The starting design is a 74-residue minibinder that lies against the 3',5'-cyclic adenosine monophosphate phosphodiesterase CpdA, pairing two strands with the target's backbone and resting two helices on largely hydrophobic surfaces. All structures and binding outcomes described here are predicted rather than measured.

Target sequence: MLVLNPFPLPLHLVTGNHDAPEALVGGFGGTRFLGGGRLTSYVVEYPAFTVVVLDSWVPGSPGGRLGSGQVPWLGRALAERPGVPAFVCLHHPPVPVGIPFLDAMGLADGPALAKVVAAHPRVVRVLAGHVHRPVTAPFAGSTVAVAPSTYRQSGLVLREGVPGYPDEPPGFLLHVRPGAPAGAAWVTHTVLTSAPGVSR

Starting binder sequence: SPEDRPIKRIVVAAQIGSKLPEEDLTDDEKEEFVERYRVWKDRILEFREEAGVEVTLIPFMRKDQVGLLKKAIQ

This is the structural model for those sequences.
Amino acid sequence: MLVLNPFPLPLHLVTGNHDAPEALVGGFGGTRFLGGGRLTSYVVEYPAFTVVVLDSWVPGSPGGRLGSGQVPWLGRALAERPGVPAFVCLHHPPVPVGIPFLDAMGLADGPALAKVVAAHPRVVRVLAGHVHRPVTAPFAGSTVAVAPSTYRQSGLVLREGVPGYPDEPPGFLLHVRPGAPAGAAWVTHTVLTSAPGVSR
Amino acid sequence: SPEDRPIKRIVVAAQIGSKLPEEDLTDDEKEEFVERYRVWKDRILEFREEAGVEVTLIPFMRKDQVGLLKKAIQ
Repeated sequence: MLVLNPFPLPLHLVTGNHDAPEALVGGFGGTRFLGGGRLTSYVVEYPAFTVVVLDSWVPGSPGGRLGSGQVPWLGRALAERPGVPAFVCLHHPPVPVGIPFLDAMGLADGPALAKVVAAHPRVVRVLAGHVHRPVTAPFAGSTVAVAPSTYRQSGLVLREGVPGYPDEPPGFLLHVRPGAPAGAAWVTHTVLTSAPGVSR
Repeated sequence: SPEDRPIKRIVVAAQIGSKLPEEDLTDDEKEEFVERYRVWKDRILEFREEAGVEVTLIPFMRKDQVGLLKKAIQ
């Protein structure tokens, strides 16, 4: 039984830079956690929005790449419902985040992703992890939002060197669509959570 | 009415796993990870209840840390 099955919410897994696609498919293939399929790049359609998950994993490298197959596939997937908001999700941020240690292991073909995103205004967010810090940046007419860690944030180190773990609160990104006015934009909040060892 | 809720849709994104493999964490660090995961989970469920709408989750996590997540579910 998968450890995530009792989790009471819809949940869509993204490959990391340490998980070979075969291992993720072996554990979660055919389940809702990979969109019902056996691929690490997939689409989940909801009436009000689309989630597109990309696989930026590269064997033997902490850095990422989408490759020549996924980029055209993303374009075809985004063309299906042009007026419906889409979240494009991948592990590696598609742009530098200003932390040299992490930027050395970013997404090698970020410009190719940018071209597809620019052609599809329905992409309201490009969501990434990897950094263990909240980061926002413009990207190809959309917004990159990098999720902070629910465990430990990585140090904001603007020079060469391995970031440590500062005493910063854990958190997550909360993306909401307000009900008014009609057609309101998606809004992103960084939510901070309590430190461990706090009562209850 | 439910159709007139102030928030229509919620999506959550979070980096869940540690940068280090589970084998490189001390027992205290493993316990801290489990506690912080539990706090995150409870906060998301509170938002779902408060807003009265479904919440879709995009976790950035690693399969090699599934053991720690099992502890957090308890």

The binder's first strand runs beside target Leu173 to Arg177, and its second beside target Pro10 to Val14. Its first helix covers target Phe7, Tyr151 and Phe172. Each design mutates the parent sequence, meaning the best binder so far.

The first design carries F33I, in the first helix, where phenylalanine rests on target Tyr151. Relative to the parent sequence, it seems to favor complex formation in the model and is carried forward. Isoleucine keeps that contact, and its smaller size may let the helix settle differently.

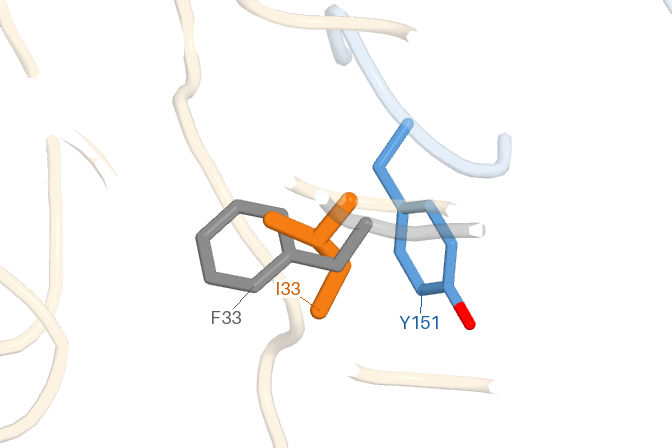
F33I beside target Tyr151, with the old side chain gray, the new one orange and target residues blue. The close-ups each come from a single predicted structure, whose polar contacts are dashed; some don't hold up in repeat predictions, and the text doesn't count them.

R9M/K19Y/E29R/L57F alters strand residues touching target Trp186 and Leu11, a lysine hydrogen-bonded to target Ser154, and a glutamate paired with target Arg152. In this binder, the set sharply reduces predicted binding. The strand contacts persist, but the Ser154 bond disappears and binder Arg29 replaces a salt bridge with a plausible repulsion.

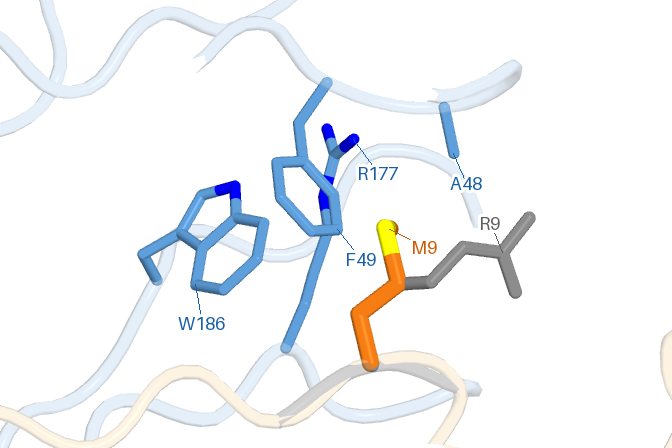
R9M among target Ala48, Phe49, Arg177 and Trp186.

In V12W/E35Y/V39W/L57W, the original valines touch target Phe172 and Thr193, the leucine meets target Phe7 and Leu11, and the glutamate has no stable partner. The binder is expected to show a large loss in affinity. The new helix aromatics reach target Pro196, but binder Trp12 only grazes the target and may be too bulky for its strand position.

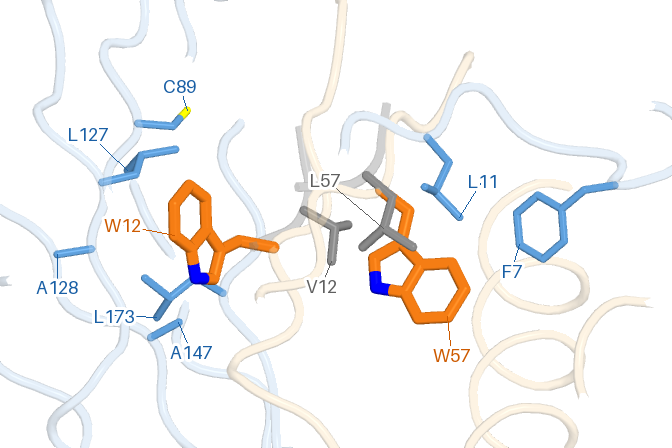
L57W and V12W with target residues including Phe7, Leu11 and Leu173.

S18L/I58M changes a loop serine on target Tyr151 and a second-strand isoleucine against target His12, Val51 and Cys89. In silico, the pair should lower affinity. Both replacements keep those partners, so the contacts offer little explanation, although methionine may support a strand less well than β-branched isoleucine.

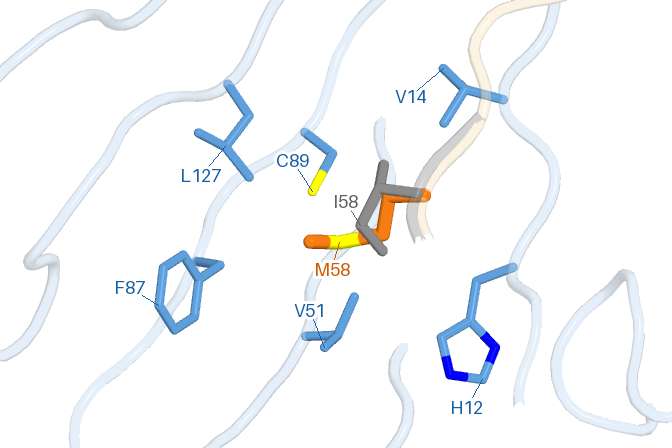
I58M with target residues including His12, Val51 and Cys89.

I7F/G17M/E29L/R62Y replaces an isoleucine on target Val176, a glycine near target Ser149, the glutamate paired with target Arg152 and an arginine bonded to target His18. The computed effect on binding is strongly detrimental. Binder Phe7 adds target Pro178, but the salt bridge and hydrogen bond vanish, which may outweigh that gain.

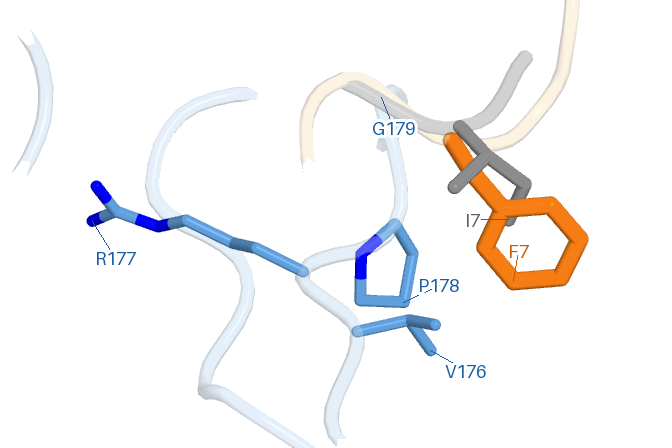
I7F beside target Val176 to Gly179.

A14E/F47L affects a first-strand alanine with only glancing contacts and a helix phenylalanine spanning target Phe172, Leu174 and Val191. Relative to the parent sequence, the modelled complex seems disfavored. Leucine no longer reaches Val191, while glutamate brings a charge against target Thr150, and either could be costly.

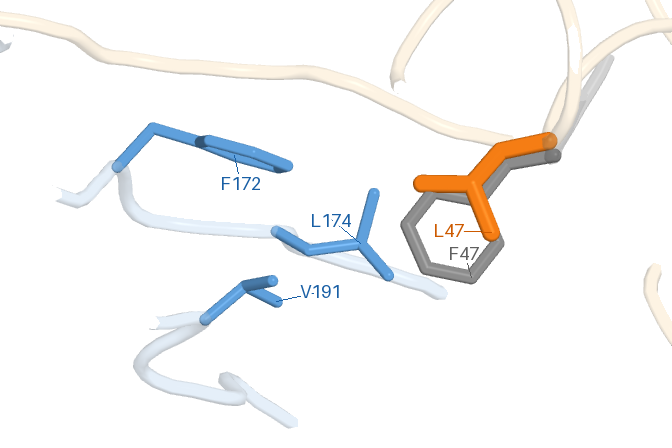
F47L facing target Phe172, Leu174 and Val191.

R43M/E54I removes a helix arginine that lies on target Phe172 and bonds to the target backbone at Leu192, along with a loop glutamate skimming target Tyr46. The pair reduces predicted binding. Methionine retains Phe172 but cannot donate the hydrogen bond, isoleucine finds no lasting partner, and the binder shifts, perhaps because it has lost a tether.

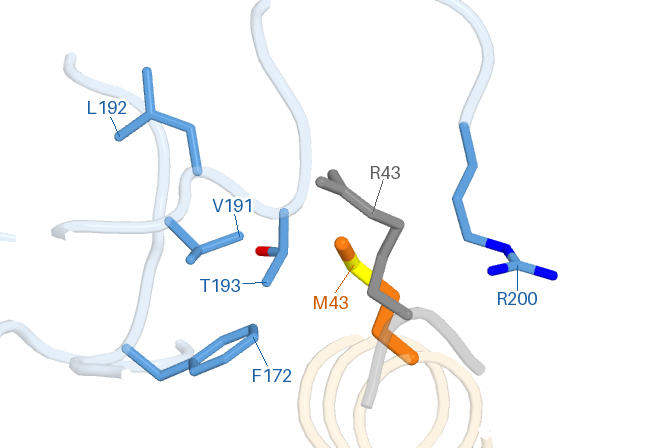
R43M with target residues including Phe172, Leu192 and Thr193.

I16F/P59V changes one residue in each strand, an isoleucine brushing target Thr150 and a proline on target Leu11. The binder is predicted to gain affinity, and both mutations enter the parent sequence. Binder Phe16 remains marginal, whereas Val59 adds packing against target Leu13 and backbone hydrogen bonds with target His12 and Val14. Proline lacks an amide hydrogen, so better strand pairing is a likely contribution, though neither mutation is tested alone.

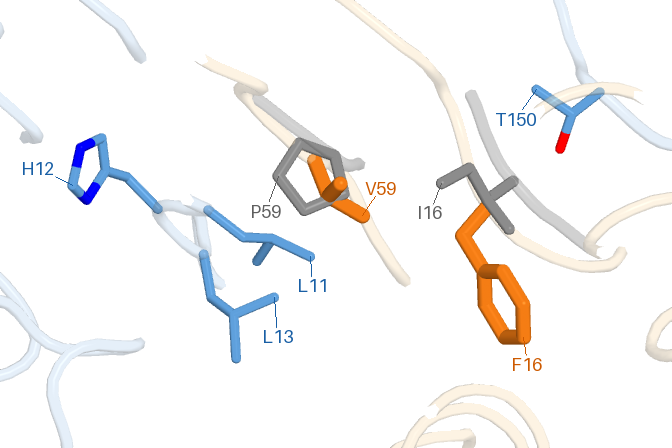
P59V and I16F with target Leu11, His12, Leu13 and Thr150.

Y37F removes the hydroxyl from a helix tyrosine lying on target Phe7. In silico, it should not alter affinity, and it is not retained. The ring keeps the same partner, suggesting that the hydroxyl contributes little.

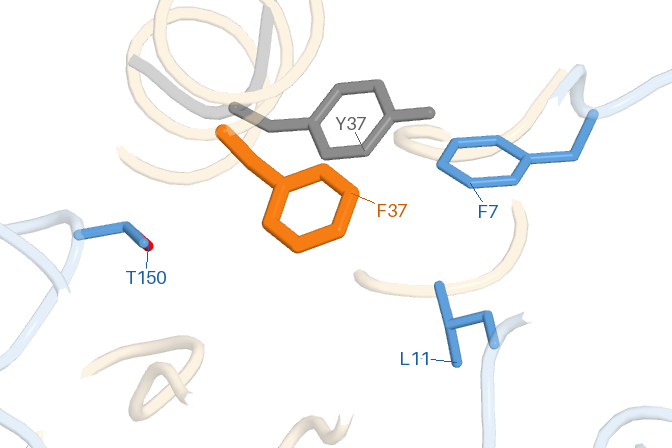
Y37F near target Phe7, Leu11 and Thr150.

M61R replaces a second-strand methionine whose backbone pairs with target Val14 and Gly16. Its predicted effect on binding is detrimental. Arginine forms a salt bridge with target Asp19 but gives up the pairing, apparently a poor exchange.

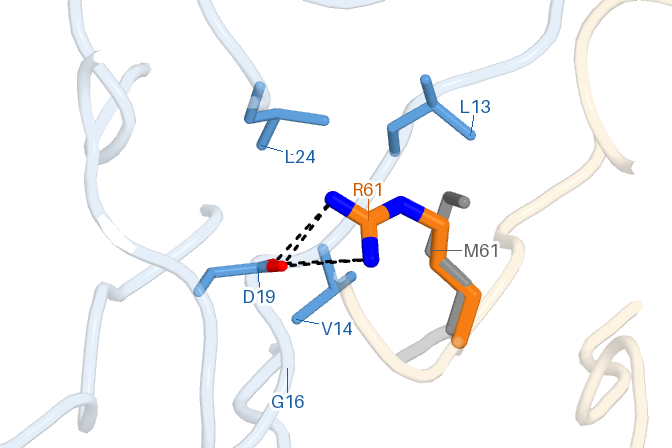
M61R with target residues including Val14, Gly16 and Asp19.

S18D/R36Y/V59Y/K63F changes two residues on target Tyr151, the valine on target Leu11 and Leu13, and a loop lysine against target Thr15, Ala20 and Trp57. The set seems to disfavor complex formation in the model. Binder Asp18 gains a salt bridge to target Arg152, Tyr59 preserves strand pairing and Phe63 meets target Asp19. Binder Tyr36, however, loses the arginine's bond to the target backbone at Tyr151, one possible cost.

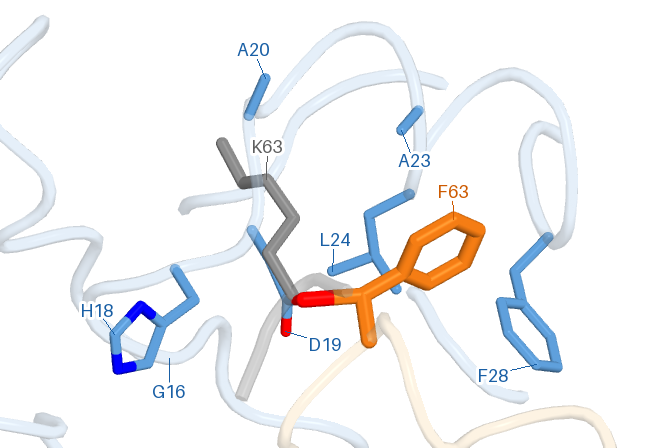
K63F with target residues including His18, Asp19 and Ala20.

Q15D/F47L/L57F/F60I alters a glutamine bonded to the target backbone at His130 and three hydrophobic residues, among them binder Phe60, seated between target Val14, Leu90, Leu127 and Ala147. The combination greatly reduces computed binding. Aspartate keeps the His130 bond, but binder Leu47 and Ile60 reach less of the target, and Phe57 loses its pairing with target His12. Poorer hydrophobic filling is a likely factor.

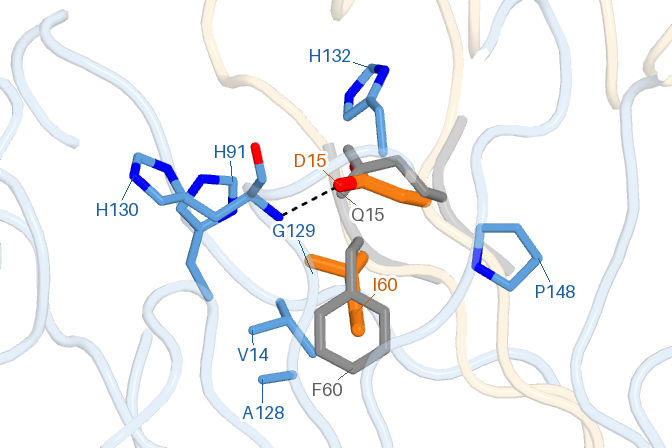
Q15D and F60I with target residues including Val14, His91, His130 and His132.

K19D reverses the charge of a loop lysine that touches target His132 and Tyr165 and bonds to target Ser154, Pro163 and Gly164. The binder is expected to match the parent sequence in affinity, and the design is set aside. Aspartate keeps the His132 and Tyr165 contacts and hydrogen-bonds to the latter, which may offset the lost bonds.

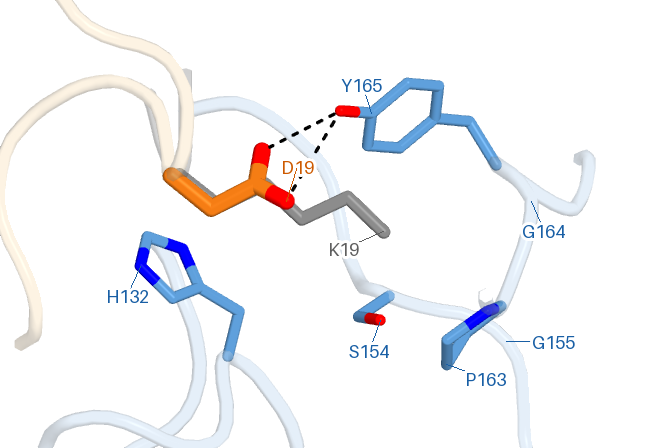
K19D with target residues including His132, Ser154 and Tyr165.

V12E/V59I/L69P/Q74F replaces strand valines on target Phe172 and Leu11, a second-helix leucine on target Leu13 and Phe28, and the terminal glutamine near target Pro6. In silico, affinity should fall steeply. Binder Ile59 maintains strand pairing and Phe74 finds target Thr31, but Glu12 places a charge on hydrophobic residues. Proline also forfeits the leucine's packing and probably distorts the helix.

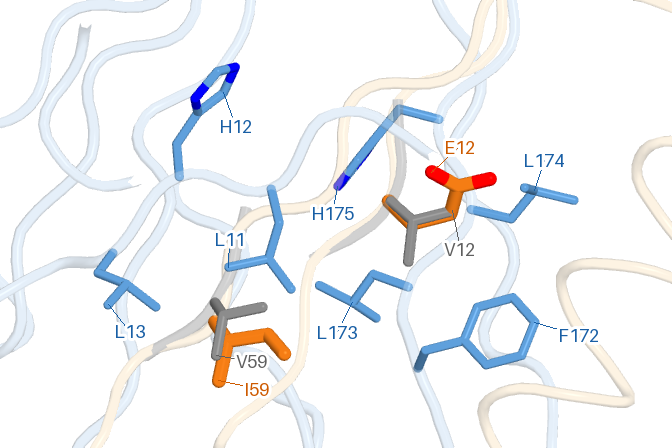
V59I and V12E with target residues including Leu11, His12, Phe172 and Leu174.

R9D/K19D/L20K/K63P changes a strand arginine on target Ala48 and Trp186, two loop residues on target Tyr165, and the lysine beside target Ala20. The predicted effect on binding is favorable, and all four are kept. Binder Asp9 forms a salt bridge with target Arg177, and Pro63 fits against target Gly16, Asp19, Ala20 and Pro21, possibly stiffening its own loop. These gains may outweigh placing binder Lys20 near the like-charged target Arg152. K19D is neutral alone, and the other contributions cannot be separated.

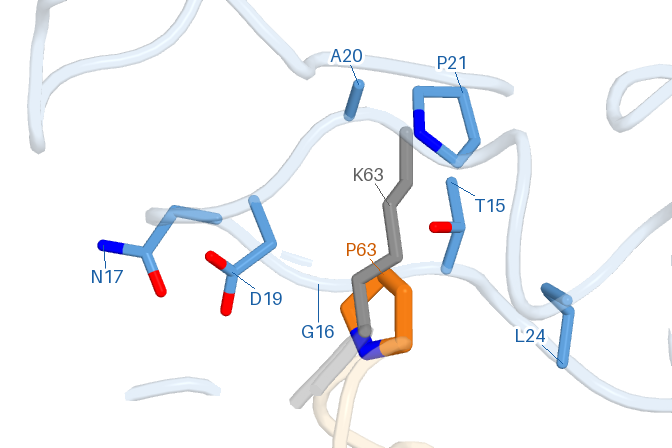
K63P with target residues including Gly16, Asp19, Ala20 and Pro21.

M61I replaces the methionine that now touches target Leu13 and Leu24. It seems to leave modelled complex formation unaffected and is not adopted. Isoleucine loses Leu24 but, unlike arginine, preserves backbone pairing with target Val14 and Gly16, which may explain the tolerance.

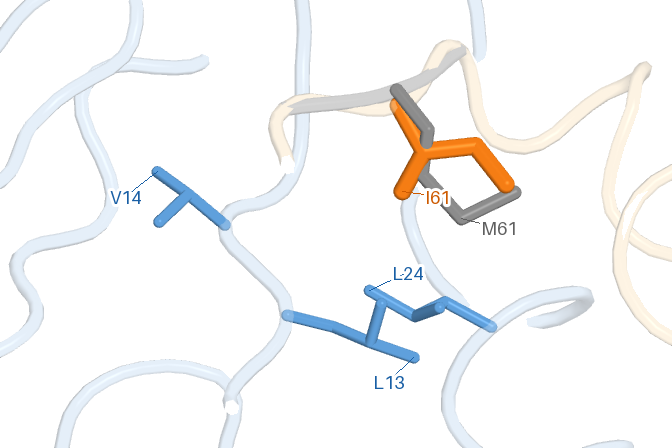
M61I beside target Leu13, Val14 and Leu24.

The best design overall carries R9D/I16F/K19D/L20K/F33I/P59V/K63P. Its interface is modelled with confidence, and it is predicted to bind far better than the starting design.

Final binder sequence: SPEDRPIKDIVVAAQFGSDKPEEDLTDDEKEEIVERYRVWKDRILEFREEAGVEVTLIVFMRPDQVGLLKKAIQ

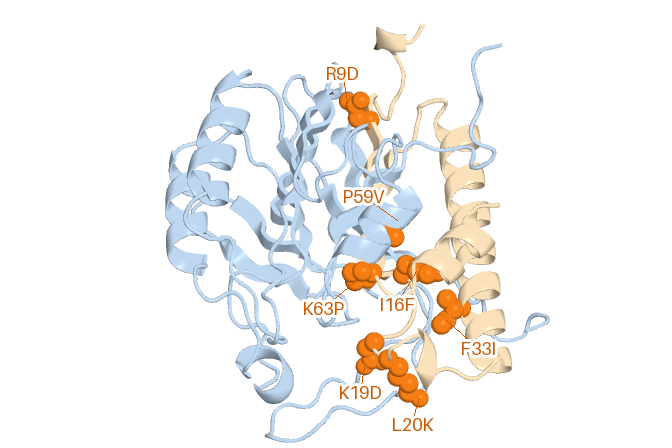
The final complex, with the target pale blue, the binder pale orange and side chains that differ from the start as orange spheres.

Against CpdA, the predictions favor a binder with uninterrupted backbone pairing along both strands, including valine rather than proline at position 59 and methionine or isoleucine at 61. The preferred hydrophobic contacts come from compact binder residues Val12, Ile33, Leu57 and Ile58, aromatic Phe47 and Phe60, and helical Leu69. Around them, the favored binder has Gln15, Arg36 and Arg43 bonded to the target backbone, acids at 9 and 29 facing target Arg177 and Arg152, and Arg62 facing target Asp19, followed by a loop proline. Binder position 19 accepts either charge, and 37 either tyrosine or phenylalanine. The predictions argue against arginine at 61 and, less certainly because the mutations come in groups, against bulk or charge at 12, loss of the acid at 29, smaller side chains at 47 and 60, and proline within the second helix.